An isoleucine sits on a strand of our target, an RNA-binding protein from a Deltaproteobacteria bacterium, and it offers a partner both a greasy side chain and a backbone open to hydrogen bonding. We approach it with variants of an antibody Fv. Every structure and every change in binding here comes from a computer prediction of the interface, not from measurement.

Here is the target: MCQSTVYLRKEDGTQEEVLAEVASIIPEGGKLRLISLFGEEKVIDAQIEEIDLLEHKIMVRPLR

And here is the starting antibody: VH: QVQLVESGGGVVRPGRSLRLSCAASGFTFSKFSMNWVRQAPGKGLEWVAYIYFDGSDKYYRDSVKGRFTISRDDSKNTLYLQMNSLRTEDTAVYYCARANLVDVGLFYIFFIMDVWGLGTTVTVSS VL: DIVMTQSPLSLSVTPGEPASISCRSSQSLVDTPAFNNLDWYLQKPGHSPQLLIYLASRRFSGVPDRFSGSGSGTEYTLKISRVEAEDVGVYYCMQNYLHPYTFGQGTKLEIK

Folding the sequences together gives this model.
């Protein structure tokens, strides 16, 4: 099972790893709740920008 | 079997407070996020507030922020809406609604409001 | 806030005939990966609302297949292929894309 890592693209163009091995994404009206295979949860003010399943990478950007 | 029953509505003057309760039965309450939705007399539906199942996130419509507080007590299987500084425009039937999870692929899990309570009436008038 | 606009606000339908209800949003409800964050509810007279359709086109459990939803972006449609007496009530679209979640004004369906 190939799981993706979520990265946040910041306003200054830099990228930051948010959560590795993400199993679930729960949208919450402008926030994303990320849940790893191991049960770690993170909530971020972001929207999905790109999903790259070949690279196992999910890019998110700040809301708007 | 799955059931939500609201209570605590009534007639109050502007500026007063009420606390609504939503009693849940027939399911594991602590596993479900919850919403309050209201409907003014003769009007449409209006979403009011949301609480995540573990209580970590809460959201409110702008017109009630700072006045209303959503909360839950999982030991009592009960959702609450504390309504302070009530205004005439808060007059409505208040519904609680259970948010269920649906897995739609691509890691995505969405909330849907699949079970609604019967409603409790709040009237704010002088 | 995302404004949801329904049309018509009222319709009267002969039993057995089709009905169509439109819902327009003030901004796109499509996210990546292309989910349409639009639900449809029915409120029968004297009852609380019940879910019909979620993610624009997916029928909720127990909803008859005469109900169908379609659309994308800012334009969505609920269709009833053959209206029955039990379908009377007020239909609401709702966006759950961004807080605050918002409903359309409602469309009242009556039997002629």
């Amino acid at each position: 099972m190939c799981q993706s890592t979520v990265y946040l693209r910041k306003e200054d163009g830099t990228q930051e790893e948010v959560l590795a091995e993400v199993a679930s994404i729960i949208p919450e009206g402008g926030k994303l709740r990320l849940i790893s295979l191991f049960g770690e949860e993170k909530v971020i003010d972001a929207q999905i920008e790109e999903i790259d399943l070949l690279e196992h990478k999910i890019m998110v950007r700040p809301l708007r | 079997q799955v059931q939500l029953v609201e209570s605590g509505g009534g007639v109050v003057r502007p500026g007063r407070s009420l606390r609504l309760s939503c009693a849940a039965s027939g399911f594991t309450f602590s596993k479900f996020s919850m919403n309050w939705v209201r409907q003014a007399p003769g009007k449409g539906l209006e979403w009011v507030a949301y609480i995540y199942f573990d209580g970590s996130d809460k959201y409110y419509r702008d017109s009630v922020k700072g006045r209303f507080t959503i909360s839950r007590d999982d030991s009592k299987n009960t959702l609450y809406l504390q309504m302070n500084s009530l205004r005439t425009e808060d007059t409505a039937v208040y519904y609680c609604a259970r948010a269920n999870l649906v897995d739609v692929g691509l890691f995505y899990i969405f909330f849907i409001m699949d079970v609604w309570g019967l409603g409790t009436t709040v009237t704010v008038s002088s | 806030d995302i404004v949801m606009t329904q049309s018509p606000l009222s319709l009267s339908v002969t039993p057995g005939e089709p009905a169509s209800i439109s819902c327009r949003s003030s901004q796109s409800l499509v996210d990546t990966p292309a989910f349409n964050n639009l639900d449809w509810y029915l409120q029968k007279p004297g009852h609380s609302p019940q879910l019909l359709i979620y993610l624009a086109s997916r029928r909720f459990s127990g909803v008859p297949d005469r109900f169908s939803g379609s659309g994308s972006g800012t334009e969505y449609t609920l269709k009833i292929s053959r209206v029955e007496a039990e379908d009377v009530g007020v239909y609401y679209c709702m966006q759950n894309y961004l807080h605050p979640y918002t409903f359309g004004q409602g469309t009242k369906l009556e039997i002629k």

Numbering runs sequentially along each chain, and antibody residues carry the label VH or VL. Our isoleucine is target I25, whose backbone pairs with VH F107 and VH I109 in CDR-H3. CDR-H2 faces the target's charged E28, R33 and E41, while CDR-L3 meets the loop at target G29. We compare each candidate with the baseline, the best design so far.

We begin with two VH substitutions, Y to F at position 52 and Y to R at position 108. VH Y52 leans on target R33 and hydrogen bonds to it, while VH Y108 lies against target I25, P27 and I48. The pair is predicted to be deleterious, and no reliable pose emerges. A charge among those nonpolar residues may be costly, but we cannot separate that from the lost hydroxyl.

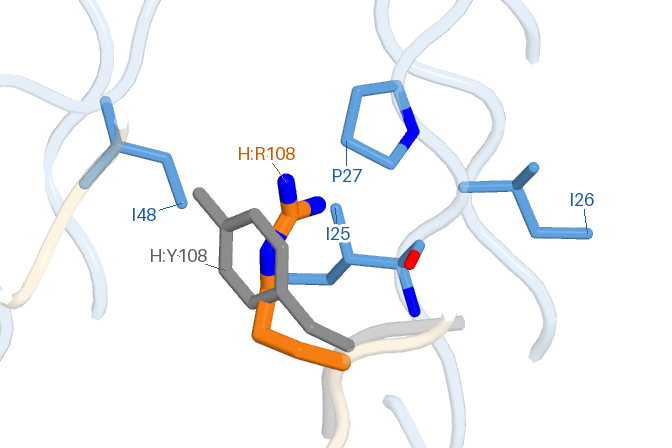
VH Y to R at position 108, overlaid on the baseline pose, with the old side chain gray, the new one orange, and target I25, I26, P27 and I48 blue. In every panel, a dashed line is a polar contact in that particular model; only those that persist from model to model count as bonds in the text.

Now take H to F at position 99 of VL. The histidine rests on target G29 and hydrogen bonds to the backbone of target E28 and G29. This substitution is predicted to be beneficial and enters the baseline. The phenylalanine keeps the backbone bond to G29 and lies against both residues, suggesting that covering this turn matters more than a polar side chain. Elsewhere, VH Y50 gains a hydrogen bond to target E28 and VH Y52 switches its bond from target R33 to E41, while VH S56 and VL Y101 lose theirs.

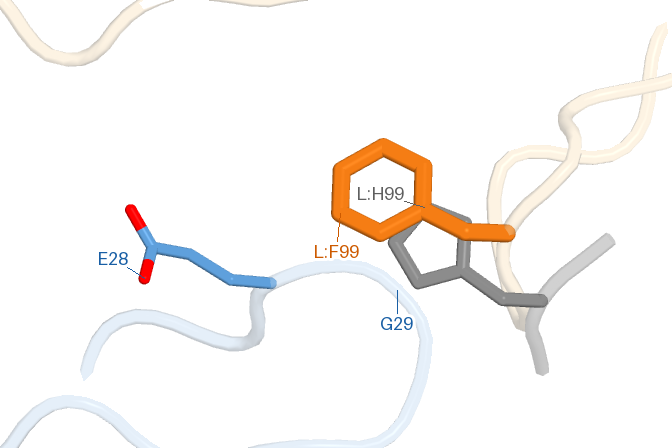
VL H to F at position 99, beside target E28 and G29.

The next candidate combines Y to R at position 52 of VH with L to Q at position 98 of VL. The tyrosine contacts target R33 and E41, whereas the leucine only grazes target G29 and G30. The prediction is strongly deleterious, with no dependable placement of the antibody. Repulsion between the new arginine and target R33 is plausible, though neither substitution is tested alone.

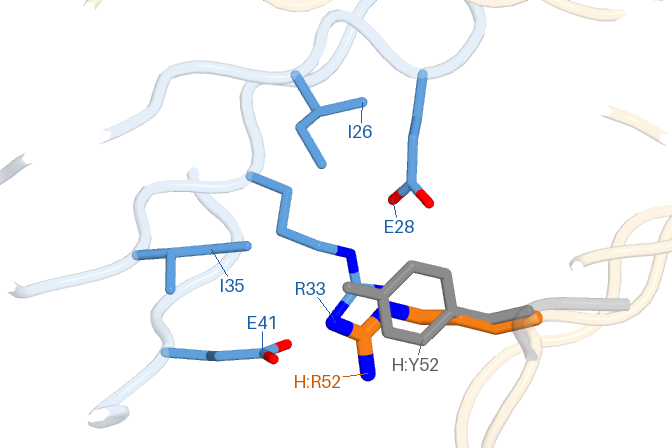
VH Y to R at position 52, overlaid on the baseline pose near target R33, I35 and E41.

What about S to M at position 56 of VH, where the serine just brushes target R33? This is predicted to be neutral, so the baseline stands. The methionine finds no lasting contact, which suggests a position at the fringe of the interface.

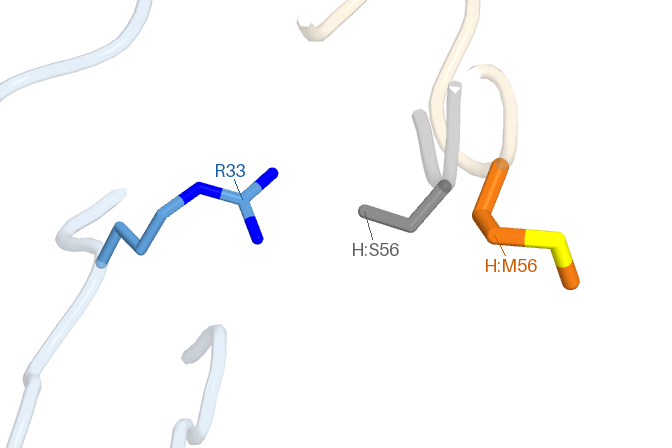
VH S to M at position 56, with target R33.

Y to R at position 52 of VH appears again, now with I to E at position 109 of VH. The tyrosine touches target R33 and E41, and the isoleucine sits against target S24 while pairing with the I25 backbone. Together they are predicted to be strongly deleterious. We have no trustworthy pose to inspect, but the arginine is now common to two large losses and falls under suspicion.

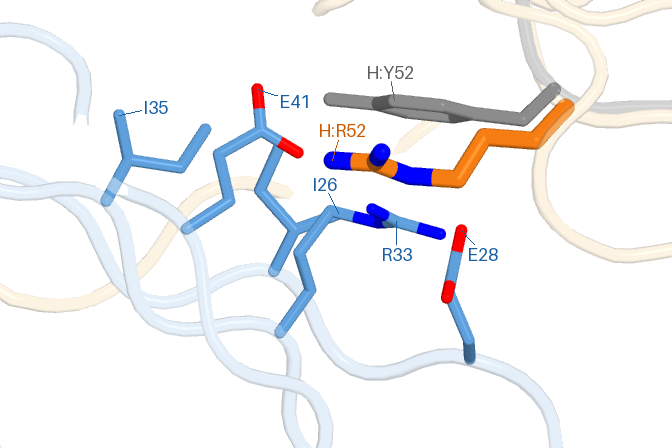
VH Y to R at position 52, superimposed on the baseline pose among target I26, E28, R33, I35 and E41.

Consider I to F at position 109 of VH, together with F to H at position 99 of VL. The outgoing isoleucine meets target S24 and I25, and the outgoing phenylalanine covers target E28 and G29. This candidate is also predicted to be strongly deleterious, and its pose is uncertain. It undoes our earlier gain, and a ring may additionally crowd the paired strands, but their shares of the loss are unknown.

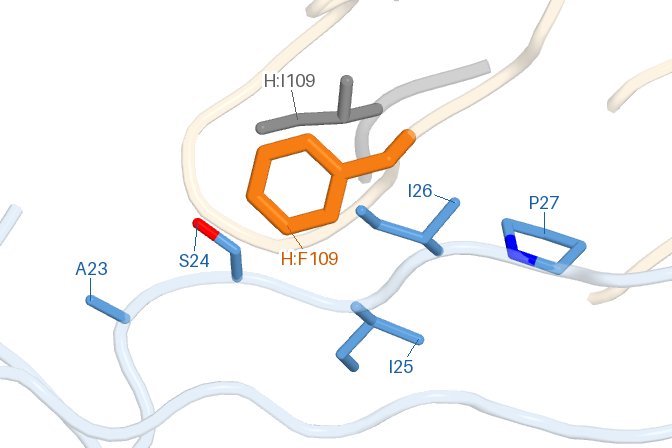
VH I to F at position 109, overlaid on the baseline pose along target A23 to P27.

Back in CDR-H2, we have D to Y at position 57 of VH. The aspartate forms a salt bridge with target R33 but also sits near the like charge of target E28. The substitution is predicted to be strongly deleterious. Without a reliable pose, we can only suggest that a bulky, rigid ring fits poorly here, with the lost salt bridge perhaps contributing.

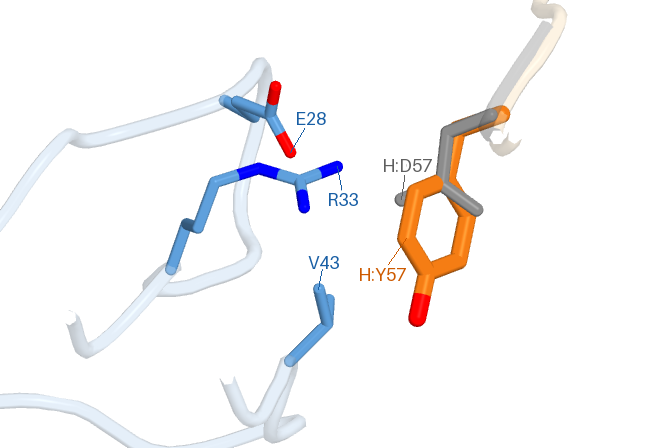
VH D to Y at position 57, overlaid on the baseline pose beside target E28, R33 and V43.

Over in CDR-L1 comes D to F at position 31 of VL, where the aspartate hardly reaches target P27. The prediction is beneficial, and we carry this substitution forward. The ring settles against target P27, L32 and I48, probably helping because it replaces a charge with a surface that can shield these nonpolar residues from water. Neighbors adjust: VL T32 leaves target I48 and VH Y108 leaves P27, while VH I109 picks up target I26 and VH F107 trades target A23 for I51.

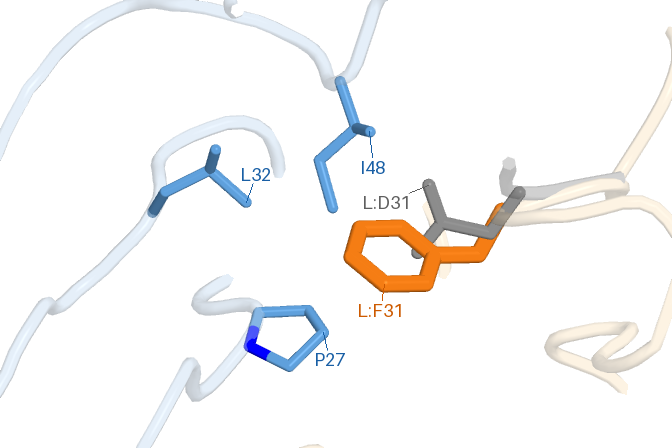
VL D to F at position 31, with target P27, L32 and I48.

Next is L to D at position 101 of VH, a leucine that rests on target I26. This is predicted to be deleterious, so the leucine stays. The aspartate holds no consistent contact with the target, presumably because a short, charged side chain is a poor partner for an isoleucine.

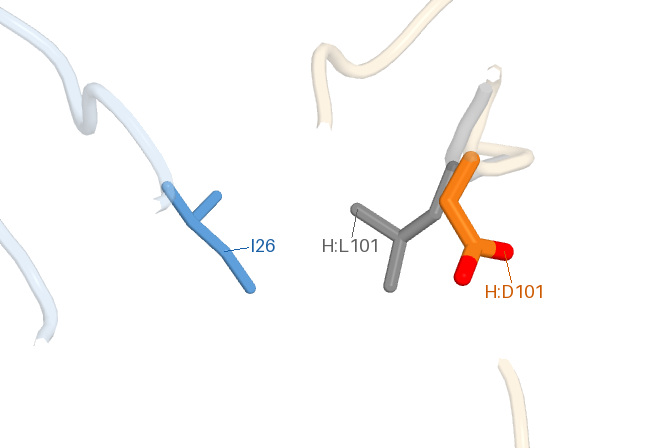
VH L to D at position 101, beside target I26.

Another candidate joins L to D at position 101 with F to Q at position 107, both in VH. The leucine contacts target I26, and the phenylalanine lies against target I25, I51 and I58. The combination is predicted to be deleterious. The aspartate again lacks a partner, while the glutamine keeps the backbone bond to target I25, touches A23 and hydrogen bonds to the V22 backbone. Since the aspartate alone already brings a loss, we cannot assign one to the glutamine.

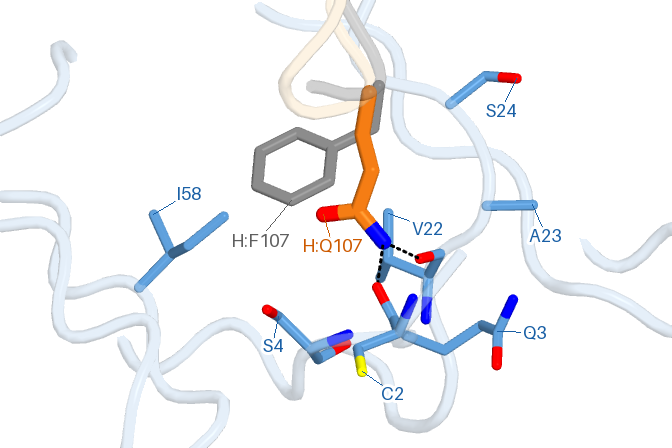
VH F to Q at position 107, with target residues including V22, A23, S24 and I58.

Now we see I to E at position 109 of VH on its own. In this baseline the isoleucine touches target S24 and I26 and pairs with the I25 backbone. The substitution is predicted to be beneficial, giving us a new baseline. The glutamate preserves the pairing and hydrogen bonds to target S24, so a polar partner seems to suit that serine. It also points toward VH R52 as the trouble in the earlier pair, although the baseline has changed since.

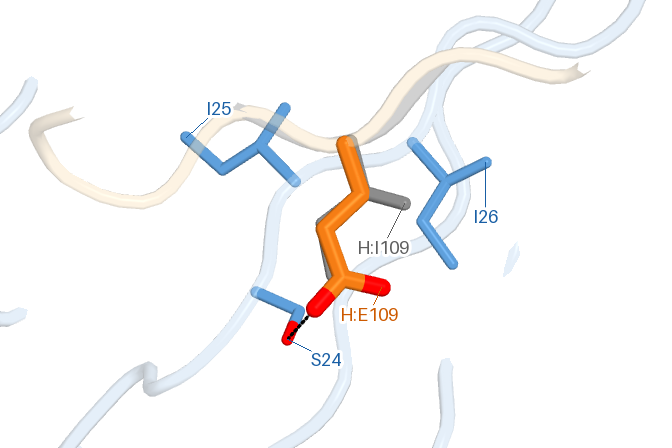
VH I to E at position 109, alongside target S24, I25 and I26.

Let us pair Y to F at position 108 of VH with N to L at position 37 of VL. The tyrosine lies on target I25, I48 and I51, and the asparagine has no regular contact with the target. This candidate is predicted to be beneficial, and both substitutions join the baseline. VH F108 retains the same isoleucines, while VL L37 reaches target P27. Each makes the antibody less polar opposite a hydrophobic surface, and either or both could explain the gain.

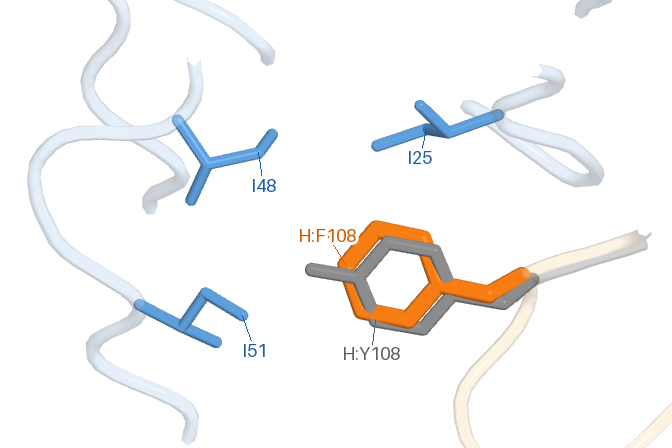
VH Y to F at position 108, against target I25, I48 and I51.

What happens with E to D at position 109 of VH, where the glutamate bonds to target S24 and the I25 backbone? The change is predicted to be neutral, and we keep the glutamate. Aspartate makes the same bonds, so the exact reach of the side chain appears unimportant.

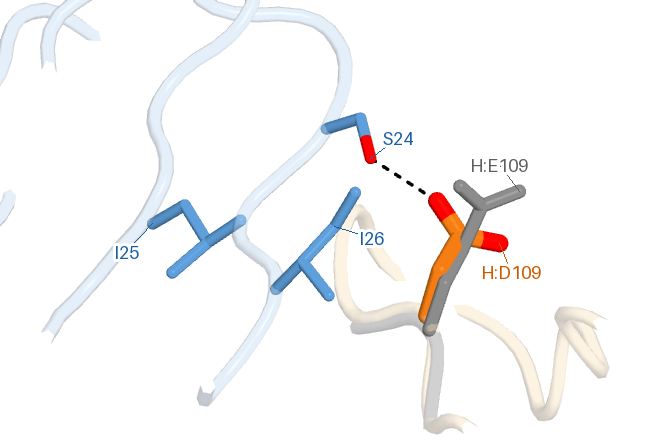
VH E to D at position 109, with target S24, I25 and I26.

Two VH substitutions follow, D to L at position 57 and F to D at position 107. The aspartate bridges to target R33 near E28, and the phenylalanine contacts target I25, L53 and I58. Their joint effect is predicted to be neutral, and neither is kept. VH L57 rests on target E28, as VH F111 now does, and VH F108 loses target I48. VH D107 touches target A23 and maintains the backbone bond to I25. Relief of repulsion at target E28 might offset the lost packing, or both positions may simply tolerate these residues.

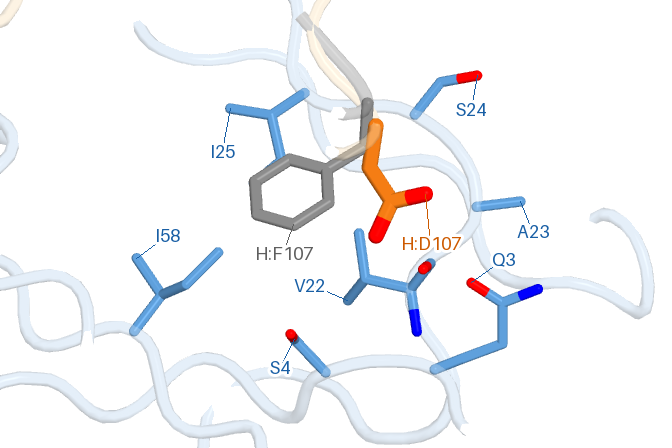
VH F to D at position 107, with target residues including A23, S24, I25 and I58.

Then there is F to R at position 53 of VH, whose ring only skims target E41. This too is predicted to be neutral, leaving the baseline unchanged. The arginine does form a salt bridge with target E41, but such pairs often gain little over the interactions each charge already has with water.

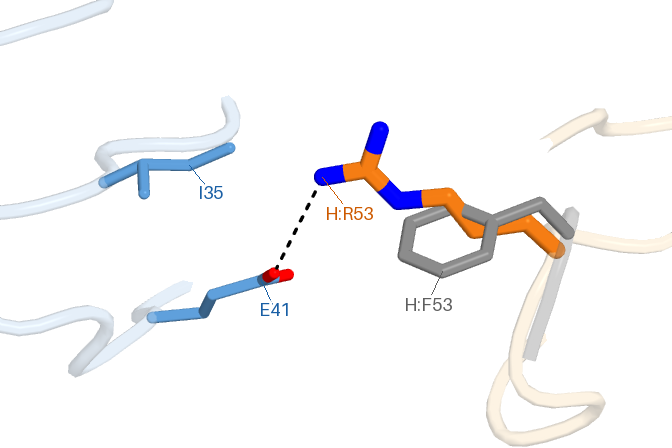
VH F to R at position 53, near target I35 and E41.

We turn to E to Q at position 109 of VH, again replacing the glutamate that bonds to target S24 and I25. The prediction is neutral, and the glutamate remains. Glutamine reproduces those bonds, suggesting that hydrogen bonding matters here more than negative charge.

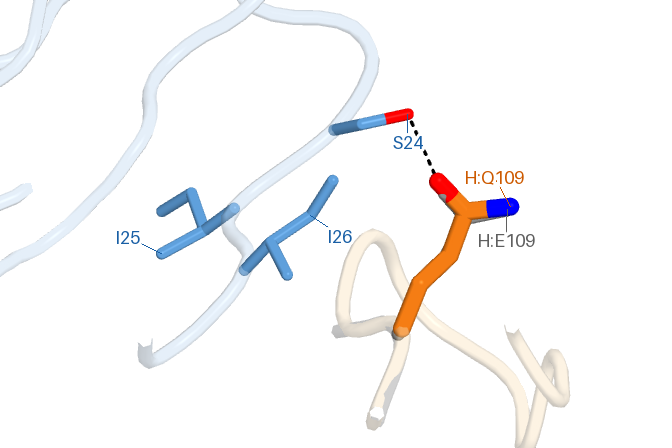
VH E to Q at position 109, beside target S24, I25 and I26.

The best design overall therefore carries F108 and E109 in VH, with F31, L37 and F99 in VL. Taken together, these substitutions are predicted to be strongly beneficial relative to the start, and the interface is modelled with confidence.

Here is its sequence: VH: QVQLVESGGGVVRPGRSLRLSCAASGFTFSKFSMNWVRQAPGKGLEWVAYIYFDGSDKYYRDSVKGRFTISRDDSKNTLYLQMNSLRTEDTAVYYCARANLVDVGLFFEFFIMDVWGLGTTVTVSS VL: DIVMTQSPLSLSVTPGEPASISCRSSQSLVFTPAFNLLDWYLQKPGHSPQLLIYLASRRFSGVPDRFSGSGSGTEYTLKISRVEAEDVGVYYCMQNYLFPYTFGQGTKLEIK

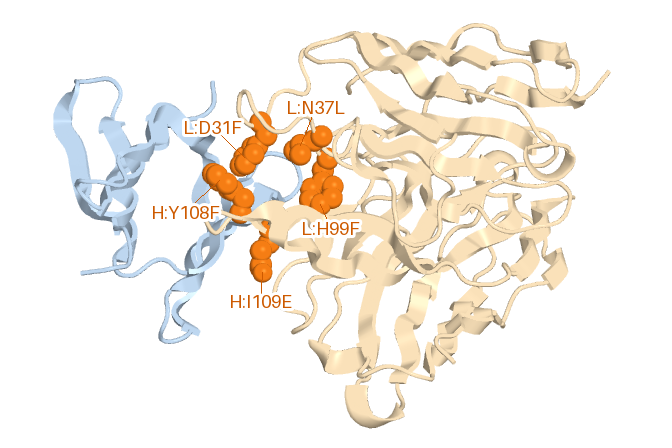
The whole final complex, with the target pale blue, the antibody pale orange, and side chains that differ from the start as orange spheres.

So what does this target want? The predictions favor a CDR-H3 that pairs with the backbone of target I25 through VH positions 107 and 109, with hydrophobic side chains around it. That means VH L101 on target I26, VL F31 on target P27, L32 and I48, and VL F99 over target E28 and G29. VH F108 and VL L37 are favored as a pair. VH position 109 prefers a hydrogen-bonding partner for target S24, with E, D and Q serving about equally, while VH position 107 keeps its backbone bond with every side chain tried.

The predictions argue against aspartate at VH position 101 and tyrosine at VH position 57. They also counsel keeping VH Y52 and avoiding VH R108 and VH F109, though that evidence comes only from paired substitutions. At the fringe, neither a longer side chain at VH position 56 nor a salt bridge from VH position 53 is expected to add much to binding.